# A nanobody against a DUF192 protein, mutation by mutation

The starting design is a nanobody set against a DUF192 domain-containing protein from Candidatus Pacearchaeota. All structures and binding changes here are computed by a predictive model, not measured.

Target: MVVINHKGKKINIPAKKVSFFSTGLIFRTKNTKNLWFRNLPKGNFSLTSLFVFFPFLVLWLDEKNNVIDTRIAGPFKLSIKTKRIFSSIIEIPLNKRNIKIINFFVGKGNI

Starting nanobody: DVQLQASGGGSVQAGGSLRLSCVASQNNVKFYIMGWYRQVPGSQRERVALIADGNTDYAGSVEGRFTISRDNAKNSIYLQMNNLKPEDSAVYYCRAWGSDSYWGQGTQVTVSS

Predicted starting complex, target first:
């Protein structure tokens, strides 16, 4: 579980903690766990979804776990990035387990 | 450019049914999430239904009465609205998310007592 803040609300996201060197969602099925990339170098470097076979929601977080940017990423993208400086990332597969989380971020939070 | 065409709105008596359709102008654009929203004058658009990779979610006020469905081959979604109530009266919009997100033009639904 990771507690994040978005638009004044605290949200609990079930996620597996992974390091900067993790392969992430590569070669996984869409039913894999949500991933929380902690202890990233502070910056705005890009992610990739090469060898990821399903779409997922990306949350970029600051040092206080505030959501600073969101994106729906498709499979096989060379570069997925934000212009914002971030400290951690959560990757959330678009699957049945995550539908309420997805609804929250694409619904009222994406005007 | 991708355009979403929403249709199927109209006037109906309370308790009646309507079926909304939303079709993308290009079938080759990949959408990962699609949904229906509605808006009454003076209010923000509110989510009615969402479909993501076959998984659905509904606003509490419409659950059990409305059903979202998707035809991936046609890049289209539908909203079956049953047991309509006057408070369901609104302009209904579809929205789709791929690399970008897109809104459809609205279709008016009017439910009379």
């Amino acid at each position: 579980m990771v507690v994040i803040n978005h638009k004044g609300k605290k949200i609990n996201i079930p996620a597996k903690k992974v390091s900067f060197f993790s392969t992430g969602l590569i070669f996984r099925t869409k039913n894999t766990k949500n991933l929380w990339f902690r202890n990233l170098p502070k910056g705005n470097f890009s992610l990739t979804s090469l060898f990821v076979f399903f779409p997922f929601l990306v949350l970029w977080l600051d040092e206080k776990n505030n959501v600073i940017d969101t994106r729906i990423a498709g499979p096989f993208k060379l570069s997925i990035k934000t212009k914002r400086i971030f400290s951690s990332i959560i990757e959330i597969p678009l699957n049945k387990r995550n539908i309420k989380i997805i609804n929250f971020f694409v619904g009222k939070g994406n005007i | 450019d991708v355009q979403l065409q929403a249709s199927g709105g109209g006037s109906v008596q309370a308790g009646g049914s309507l079926r909304l359709s939303c079709v993308a102008s290009q079938n080759n654009v990949k959408f990962y999430i699609m949904g229906w929203y509605r808006q009454v004058p003076g209010s923000q658009r509110e989510r009615v239904a969402l479909i993501a990779d076959g998984n659905t979610d509904y606003a509490g006020s419409v659950e059990g009465r409305f059903t979202i469905s998707r035809d991936n081959a046609k890049n289209s979604i539908y909203l079956q609205m049953n047991n309509l109530k006057p408070e369901d009266s609104a302009v209904y919009y579809c929205r789709a998310w791929g690399s970008d997100s897109y809104w459809g033009q609205g279709t008016q639904v009017t439910v009379s007592s």

Residues are numbered sequentially along each chain, not by an antibody scheme.

In the binder's CDR1, Y32 rests against target P55, I72, G74 and P75, and I33 against target I72 and L94. CDR2 follows a helical stretch, with binder N55 meeting target K96 and I99, and binder L50 meeting target N103 and V106. Binder D53 and D57 form salt bridges with target K30 and K100, respectively. From the framework, Y37 hydrogen-bonds to the target's V106 backbone and R47 to its N103. In CDR3, W97 leans on target V106.

Every mutation is in the binder. Each mutant is built on and compared with the incumbent, the best design so far, which stays unless replaced.

## Y32H + N55E

Problem: What happens with histidine in CDR1 and an acid in CDR2?

Solution: Y32H + N55E is predicted to bind worse. The model cannot place it reliably, so its contacts are unknown. Histidine may cover the tyrosine's largely nonpolar patch less well, but either mutation could be responsible.

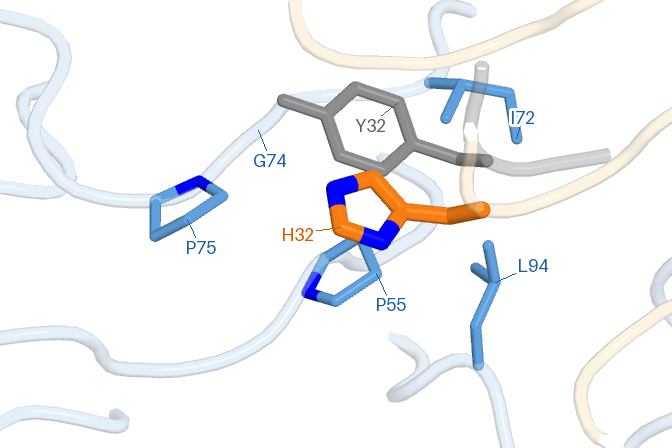
Y32H near target P55, I72, G74, P75 and L94, with the old side chain gray, the new one orange and target residues blue. In every panel, a dashed line is a polar contact in that particular model; the text goes by what most predictions agree on, which may be fewer bonds.

## A52G + G98S

Problem: Do small changes at lightly engaged positions matter?

Solution: The calculation disfavors A52G + G98S and finds no dependable pose. Binder A52 and G98 only graze target I99 and I72, respectively, so contacts explain little. Removing or adding a glycine may change the loops' preferred shapes.

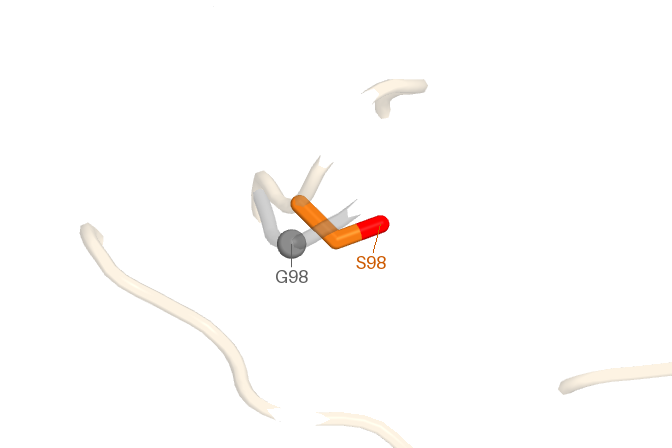
G98S, with no target residue near enough to draw.

## G98N

Problem: How does asparagine fare in place of this CDR3 glycine?

Solution: G98N ranks about level with the incumbent and is not adopted. Like glycine, asparagine just brushes target I72, consistent with a largely unchanged interface.

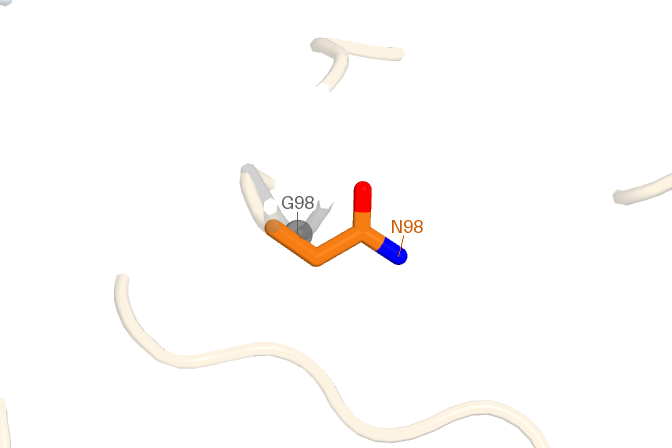
G98N, with no target residue within drawing range.

## D53G + D57N

Problem: What follows from neutralizing two CDR2 acids?

Solution: D53G + D57N is predicted to bind far worse, and its placement is uncertain. Neither replacement can keep the salt bridges to target K30 and K100. That is a plausible cause, though the two losses cannot be weighed separately.

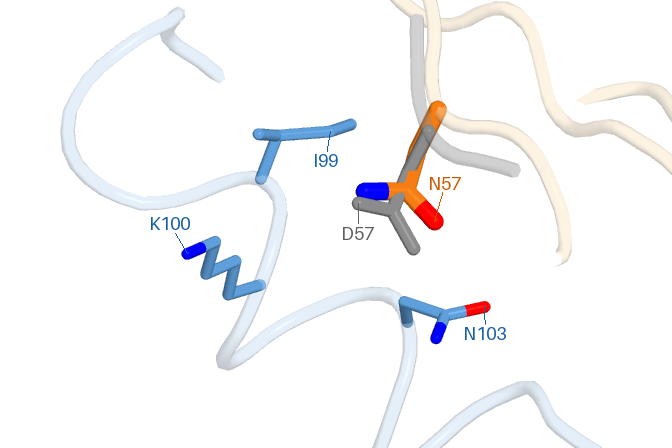
D57N beside target I99, K100 and N103.

## D57Y + S99E

Problem: What if CDR2 trades an acid for a ring while CDR3 gains an acid?

Solution: D57Y + S99E is predicted to bind better and becomes the incumbent. Binder Y57 gives up the salt bridge to target K100 but lies against target I99 and N103, hydrogen-bonding to the latter. Binder E99 pairs with target K77, where serine had no lasting contact. The hydrogen bond to the target's V106 backbone passes from binder Y37 to R47. Either mutation may drive the gain, but an acid at binder position 57 is evidently dispensable here.

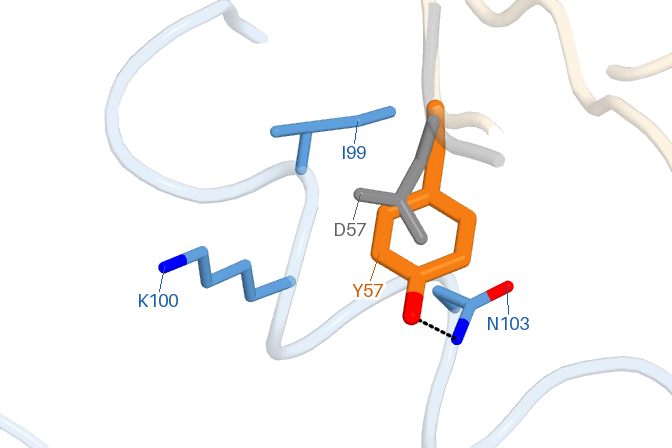
D57Y alongside target I99, K100 and N103.

## A52M + N55D + G98N

Problem: How do methionine and aspartate in CDR2 combine with asparagine in CDR3?

Solution: A52M + N55D + G98N ranks higher, and all three carry forward. Where alanine only skimmed target I99, the flexible, nonpolar M52 reaches target L94, N95, I99 and I102. Binder D55 retains a hydrogen bond to the target's K96 backbone, and N98 stays marginal. Binder E99 adds a hydrogen bond to the target's G74 backbone, and Y37 regains its bond from R47. Methionine's added burial is a likely contributor, though this mutant does not isolate it.

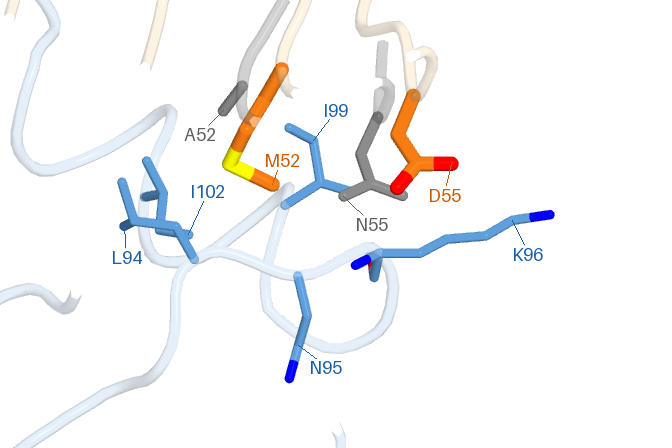
N55D and A52M with target L94, N95, K96, I99 and I102.

## Y32R + N98T + S101D

Problem: What comes of new charges in CDR1 and CDR3, plus a threonine?

Solution: Y32R + N98T + S101D has a strongly negative predicted effect, with no trustworthy pose. Binder N98 and S101 hardly engage the target, whereas Y32 covers target P55, I72, G74, P75 and L94. A charged arginine probably suits that patch poorly, although the other mutations may contribute.

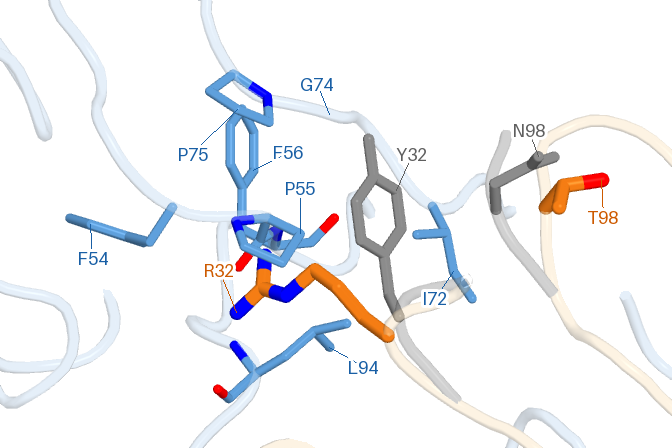
Y32R and N98T laid onto the earlier pose, near target P55, I72, G74, P75 and L94.

## I33F + L50F + N98H

Problem: How does the interface take three new rings?

Solution: I33F + L50F + N98H ranks far lower. Binder F33 extends from target L94 to I72, I102 and V106, but F50 swaps target N103 and V106 for I99. Binder H98 remains peripheral, while W97 loses target I72. The rigid rings may crowd their neighbors, so new contacts need not mean a better fit.

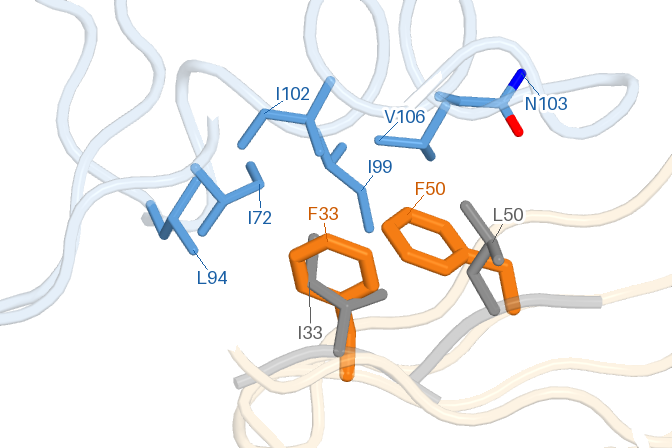
I33F and L50F among target I72, L94, I99, I102, N103 and V106.

## L50Y + D55Y

Problem: What do two more tyrosines do in CDR2?

Solution: L50Y + D55Y is predicted to destabilize the complex. Binder Y50 meets the same target residues as leucine, N103 and V106. Binder Y55 still touches target K96 but lacks aspartate's hydrogen bond to its backbone. Extra bulk without new partners, or the lost bond, could account for the decline.

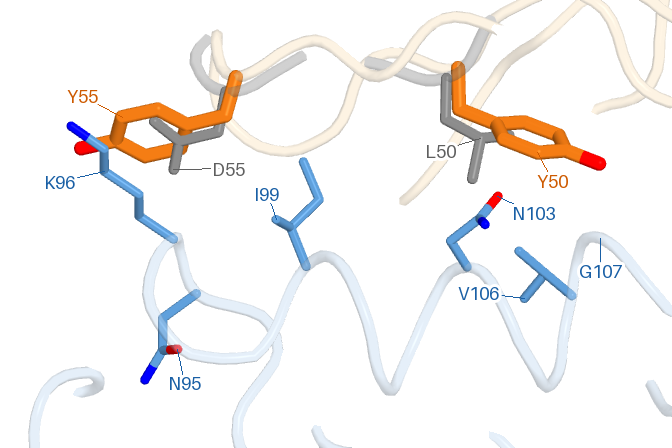
L50Y and D55Y near target K96, I99, N103 and V106.

## D55E + R95M + S101D

Problem: What if a CDR2 acid lengthens while CDR3 becomes more negative?

Solution: D55E + R95M + S101D is heavily disfavored by the calculation. Binder E55 stays against target K96 without the backbone hydrogen bond. Binder M95 touches target V106 but cannot reproduce arginine's hydrogen bond to the target's I111 backbone, and D101 finds no steady partner. Losing both polar links is a plausible explanation.

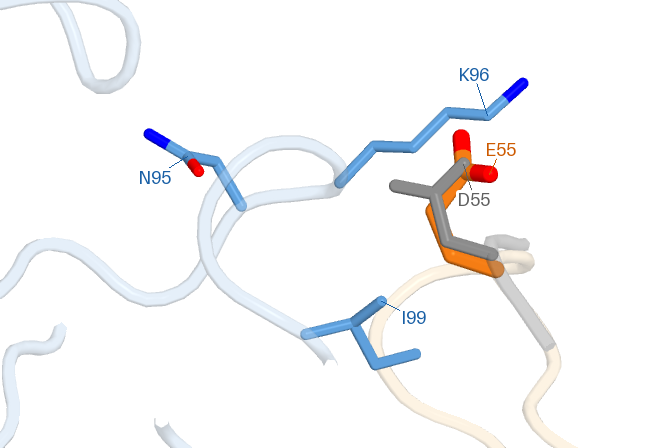
D55E next to target N95, K96 and I99.

## W97V + E99H

Problem: How do valine and histidine serve in CDR3?

Solution: W97V + E99H is predicted to bind much worse. Tryptophan spans target I72 and V106, whereas valine reaches only I72. Histidine remains beside target K77 but loses both the salt bridge and the hydrogen bond to the target's G74 backbone. Nonpolar coverage and charge pairing probably both suffer.

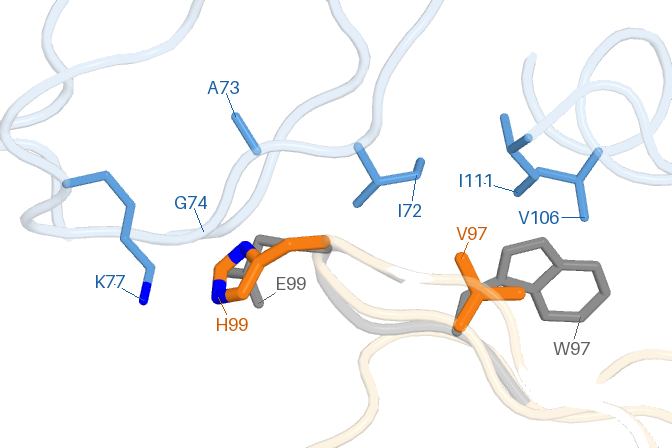
E99H and W97V with target I72, G74, K77 and V106.

## T56G

Problem: Does this CDR2 threonine need its side chain?

Solution: T56G has essentially no predicted effect, and the incumbent stays. A faint contact with target I99 disappears, as do contacts from binder D55 to target K96 and binder Y57 to target N103. The threonine seems to contribute little.

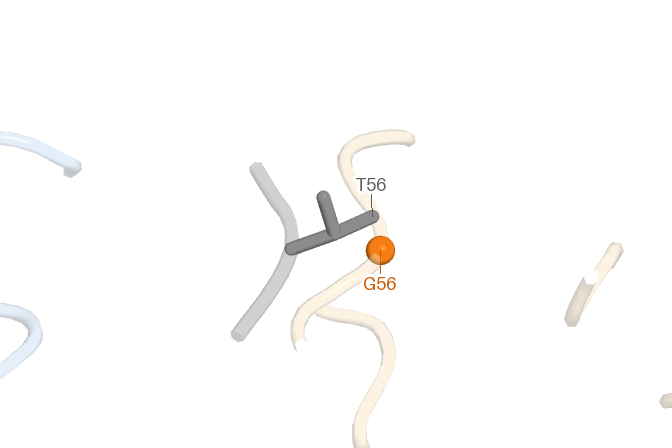
T56G, with no target residue close enough to show.

## W97Y + E99R

Problem: What follows a ring swap and a charge reversal in CDR3?

Solution: W97Y + E99R ranks much lower, and the pose shifts. Binder Y97 keeps target I72 and V106 and hydrogen-bonds to target T70. Binder R99 leaves target G74 and K77 for a salt bridge with target D69, near the like-charged R71. Binder Y37 and L50 both lose target V106. The reversal may force this rearrangement, but it is not tested alone.

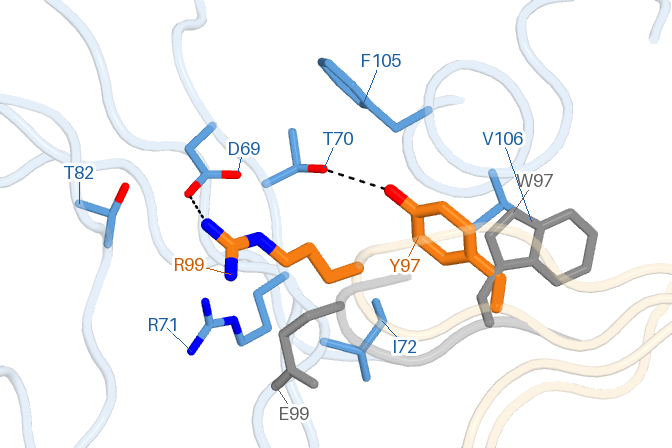
E99R and W97Y, with the old binder laid onto the new pose, near target D69, T70, R71, I72 and V106.

## L50I

Problem: Does moving a side-chain branch in CDR2 matter?

Solution: L50I is predicted to stabilize the complex and becomes the incumbent. Isoleucine keeps leucine's contacts with target N103 and V106 and adds target I99. With size and nonpolar character unchanged, the gain probably reflects a closer shape match to the helical surface.

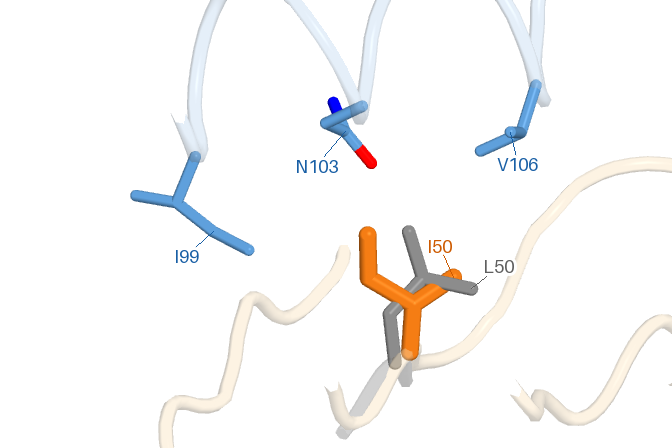
L50I against target I99, N103 and V106.

## D55R + N98G + E99P

Problem: What happens with arginine in CDR2 and a glycine-proline pair in CDR3?

Solution: D55R + N98G + E99P is predicted to destabilize the complex severely. Binder R55 puts positive charge next to target K96. Neither G98 nor P99 holds a target contact, so glutamate's links to target G74 and K77 vanish. Repulsion, the lost salt bridge and an altered loop could all outweigh new contacts with target G109.

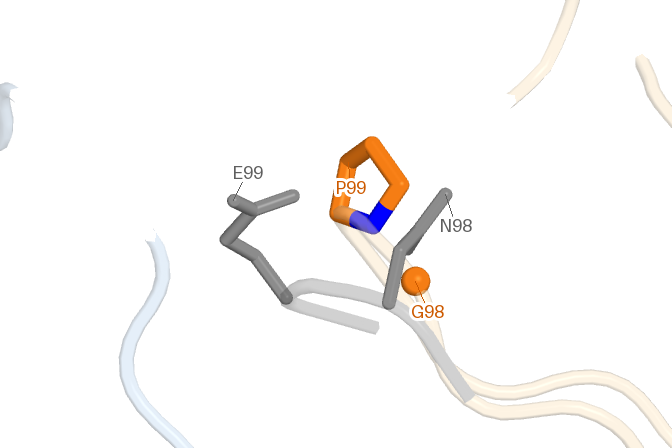
E99P and N98G, with the old binder laid onto the new pose and no target residue near enough to draw.

## N98Y

Problem: How does a large ring fare at this CDR3 position?

Solution: The predicted effect of N98Y is negative. Tyrosine only grazes target I72 and K77, while neighboring binder E99 loses its hydrogen bond to the target's G74 backbone. The ring may disturb that neighbor while burying little surface itself.

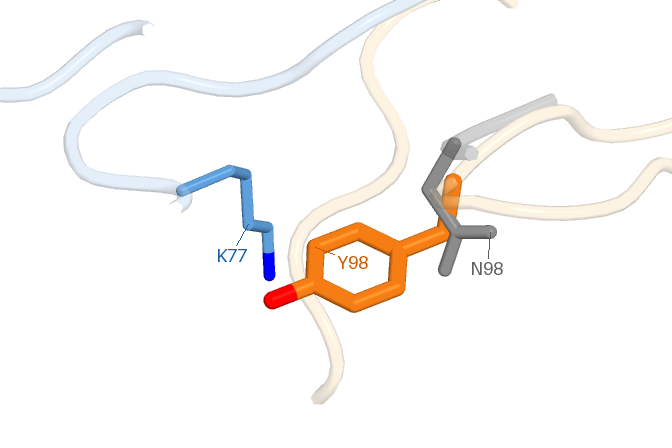
N98Y near target K77.

## M52A

Problem: What does returning this CDR2 position to alanine do?

Solution: M52A is predicted to bind far worse. Methionine's contacts with target L94, N95, I99 and I102 shrink to a light touch on I99, and binder R95 loses its hydrogen bond to the target's I111 backbone. This single mutation isolates methionine's value, which probably comes from filling a mostly hydrophobic recess.

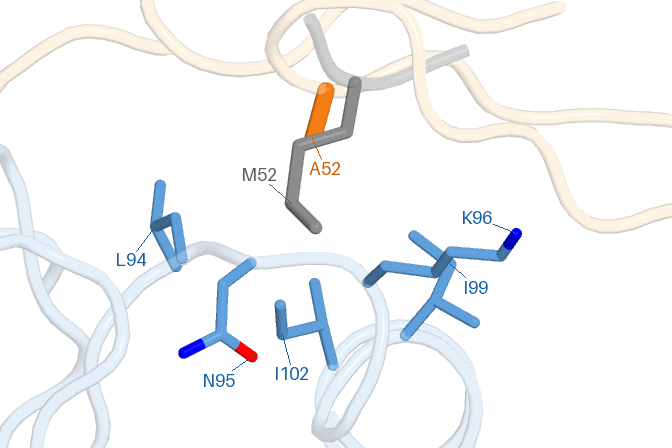
M52A facing target L94, N95, K96, I99 and I102.

## I50W + M52Y + Y57S

Problem: What if aromatic bulk is redistributed along CDR2?

Solution: The calculation strongly disfavors I50W + M52Y + Y57S. Binder W50 adds target I102 and G107, and Y52 keeps methionine's partners while hydrogen-bonding to the target's N95 backbone. However, binder S57 loses target K100 and N103, Y37 loses its hydrogen bond, and R47 no longer nestles against N103. Crowding or the missing ring at binder position 57 may cancel the gains.

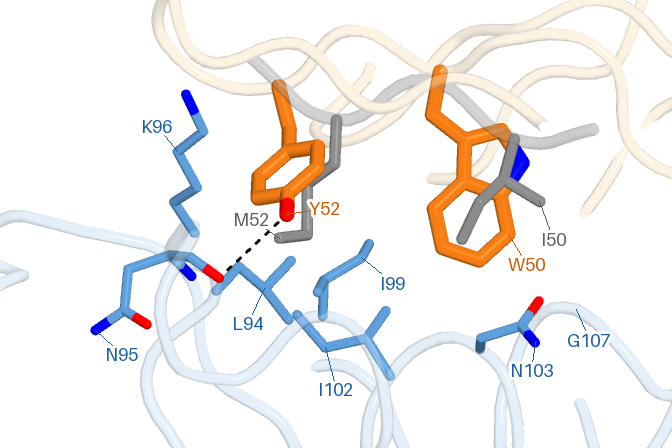
M52Y and I50W with target L94, N95, I99, I102, N103 and G107.

## M52A + W97Y

Problem: How does alanine in CDR2 combine with tyrosine in CDR3?

Solution: M52A + W97Y ranks lower than the incumbent. Alanine again vacates the recess. Binder Y97 keeps target I72 and V106 and adds target I111, hydrogen-bonding to its backbone. The drop is milder than with M52A alone, suggesting that tyrosine partly compensates in this setting.

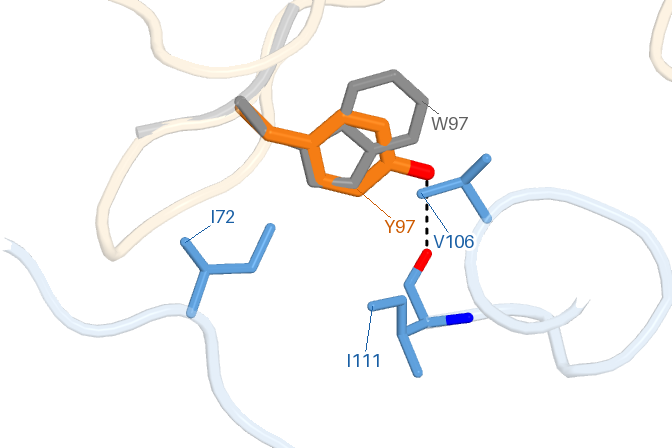
W97Y beside target I72, V106 and I111.

## The resulting design

The best design overall carries L50I + A52M + N55D + D57Y + G98N + S99E. It is predicted to bind far better than the start, with a confidently modelled interface.

Final nanobody: DVQLQASGGGSVQAGGSLRLSCVASQNNVKFYIMGWYRQVPGSQRERVAIIMDGDTYYAGSVEGRFTISRDNAKNSIYLQMNNLKPEDSAVYYCRAWNEDSYWGQGTQVTVSS

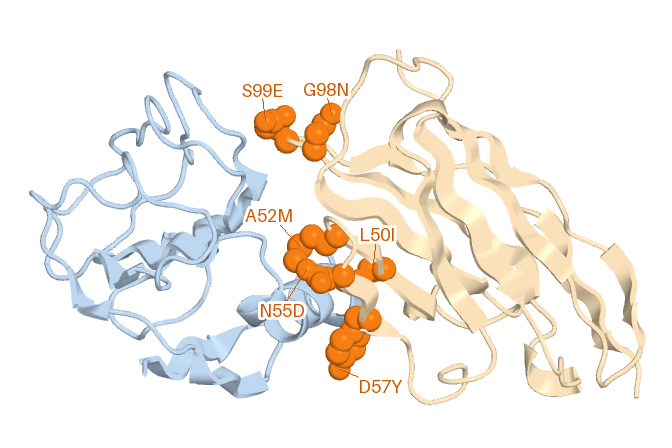
The final complex, with the target pale blue, the binder pale orange and side chains that differ from the start as orange spheres.

## What this target wants

The predictions favor well-fitted nonpolar side chains along the target surface formed by L94, I99, I102 and V106. The clearest evidence is for methionine at binder position 52 and isoleucine at 50, each tested by a single mutation. Binder Y57 extends this coverage, while Y32 and position 97 supply rings near target I72, with tryptophan retained at 97 and tyrosine a possible alternative.

Around this core, the predictions favor acids near target lysines: binder D53 at K30, E99 at K77 and, less certainly, D55 at K96. Binder Y37, R47 and R95 add hydrogen bonds to the target's V106 backbone, N103 and I111 backbone, respectively. These preferences rest on modelled contacts and combined mutations. Binder position 56 tolerates glycine, and 98 accepts glycine or asparagine.

The calculation argues against alanine at binder position 52 and tyrosine at 98. More tentatively, it disfavors aromatic bulk at 50, replacing Y32, shrinking 97 to valine, and arginine at 55 or 99.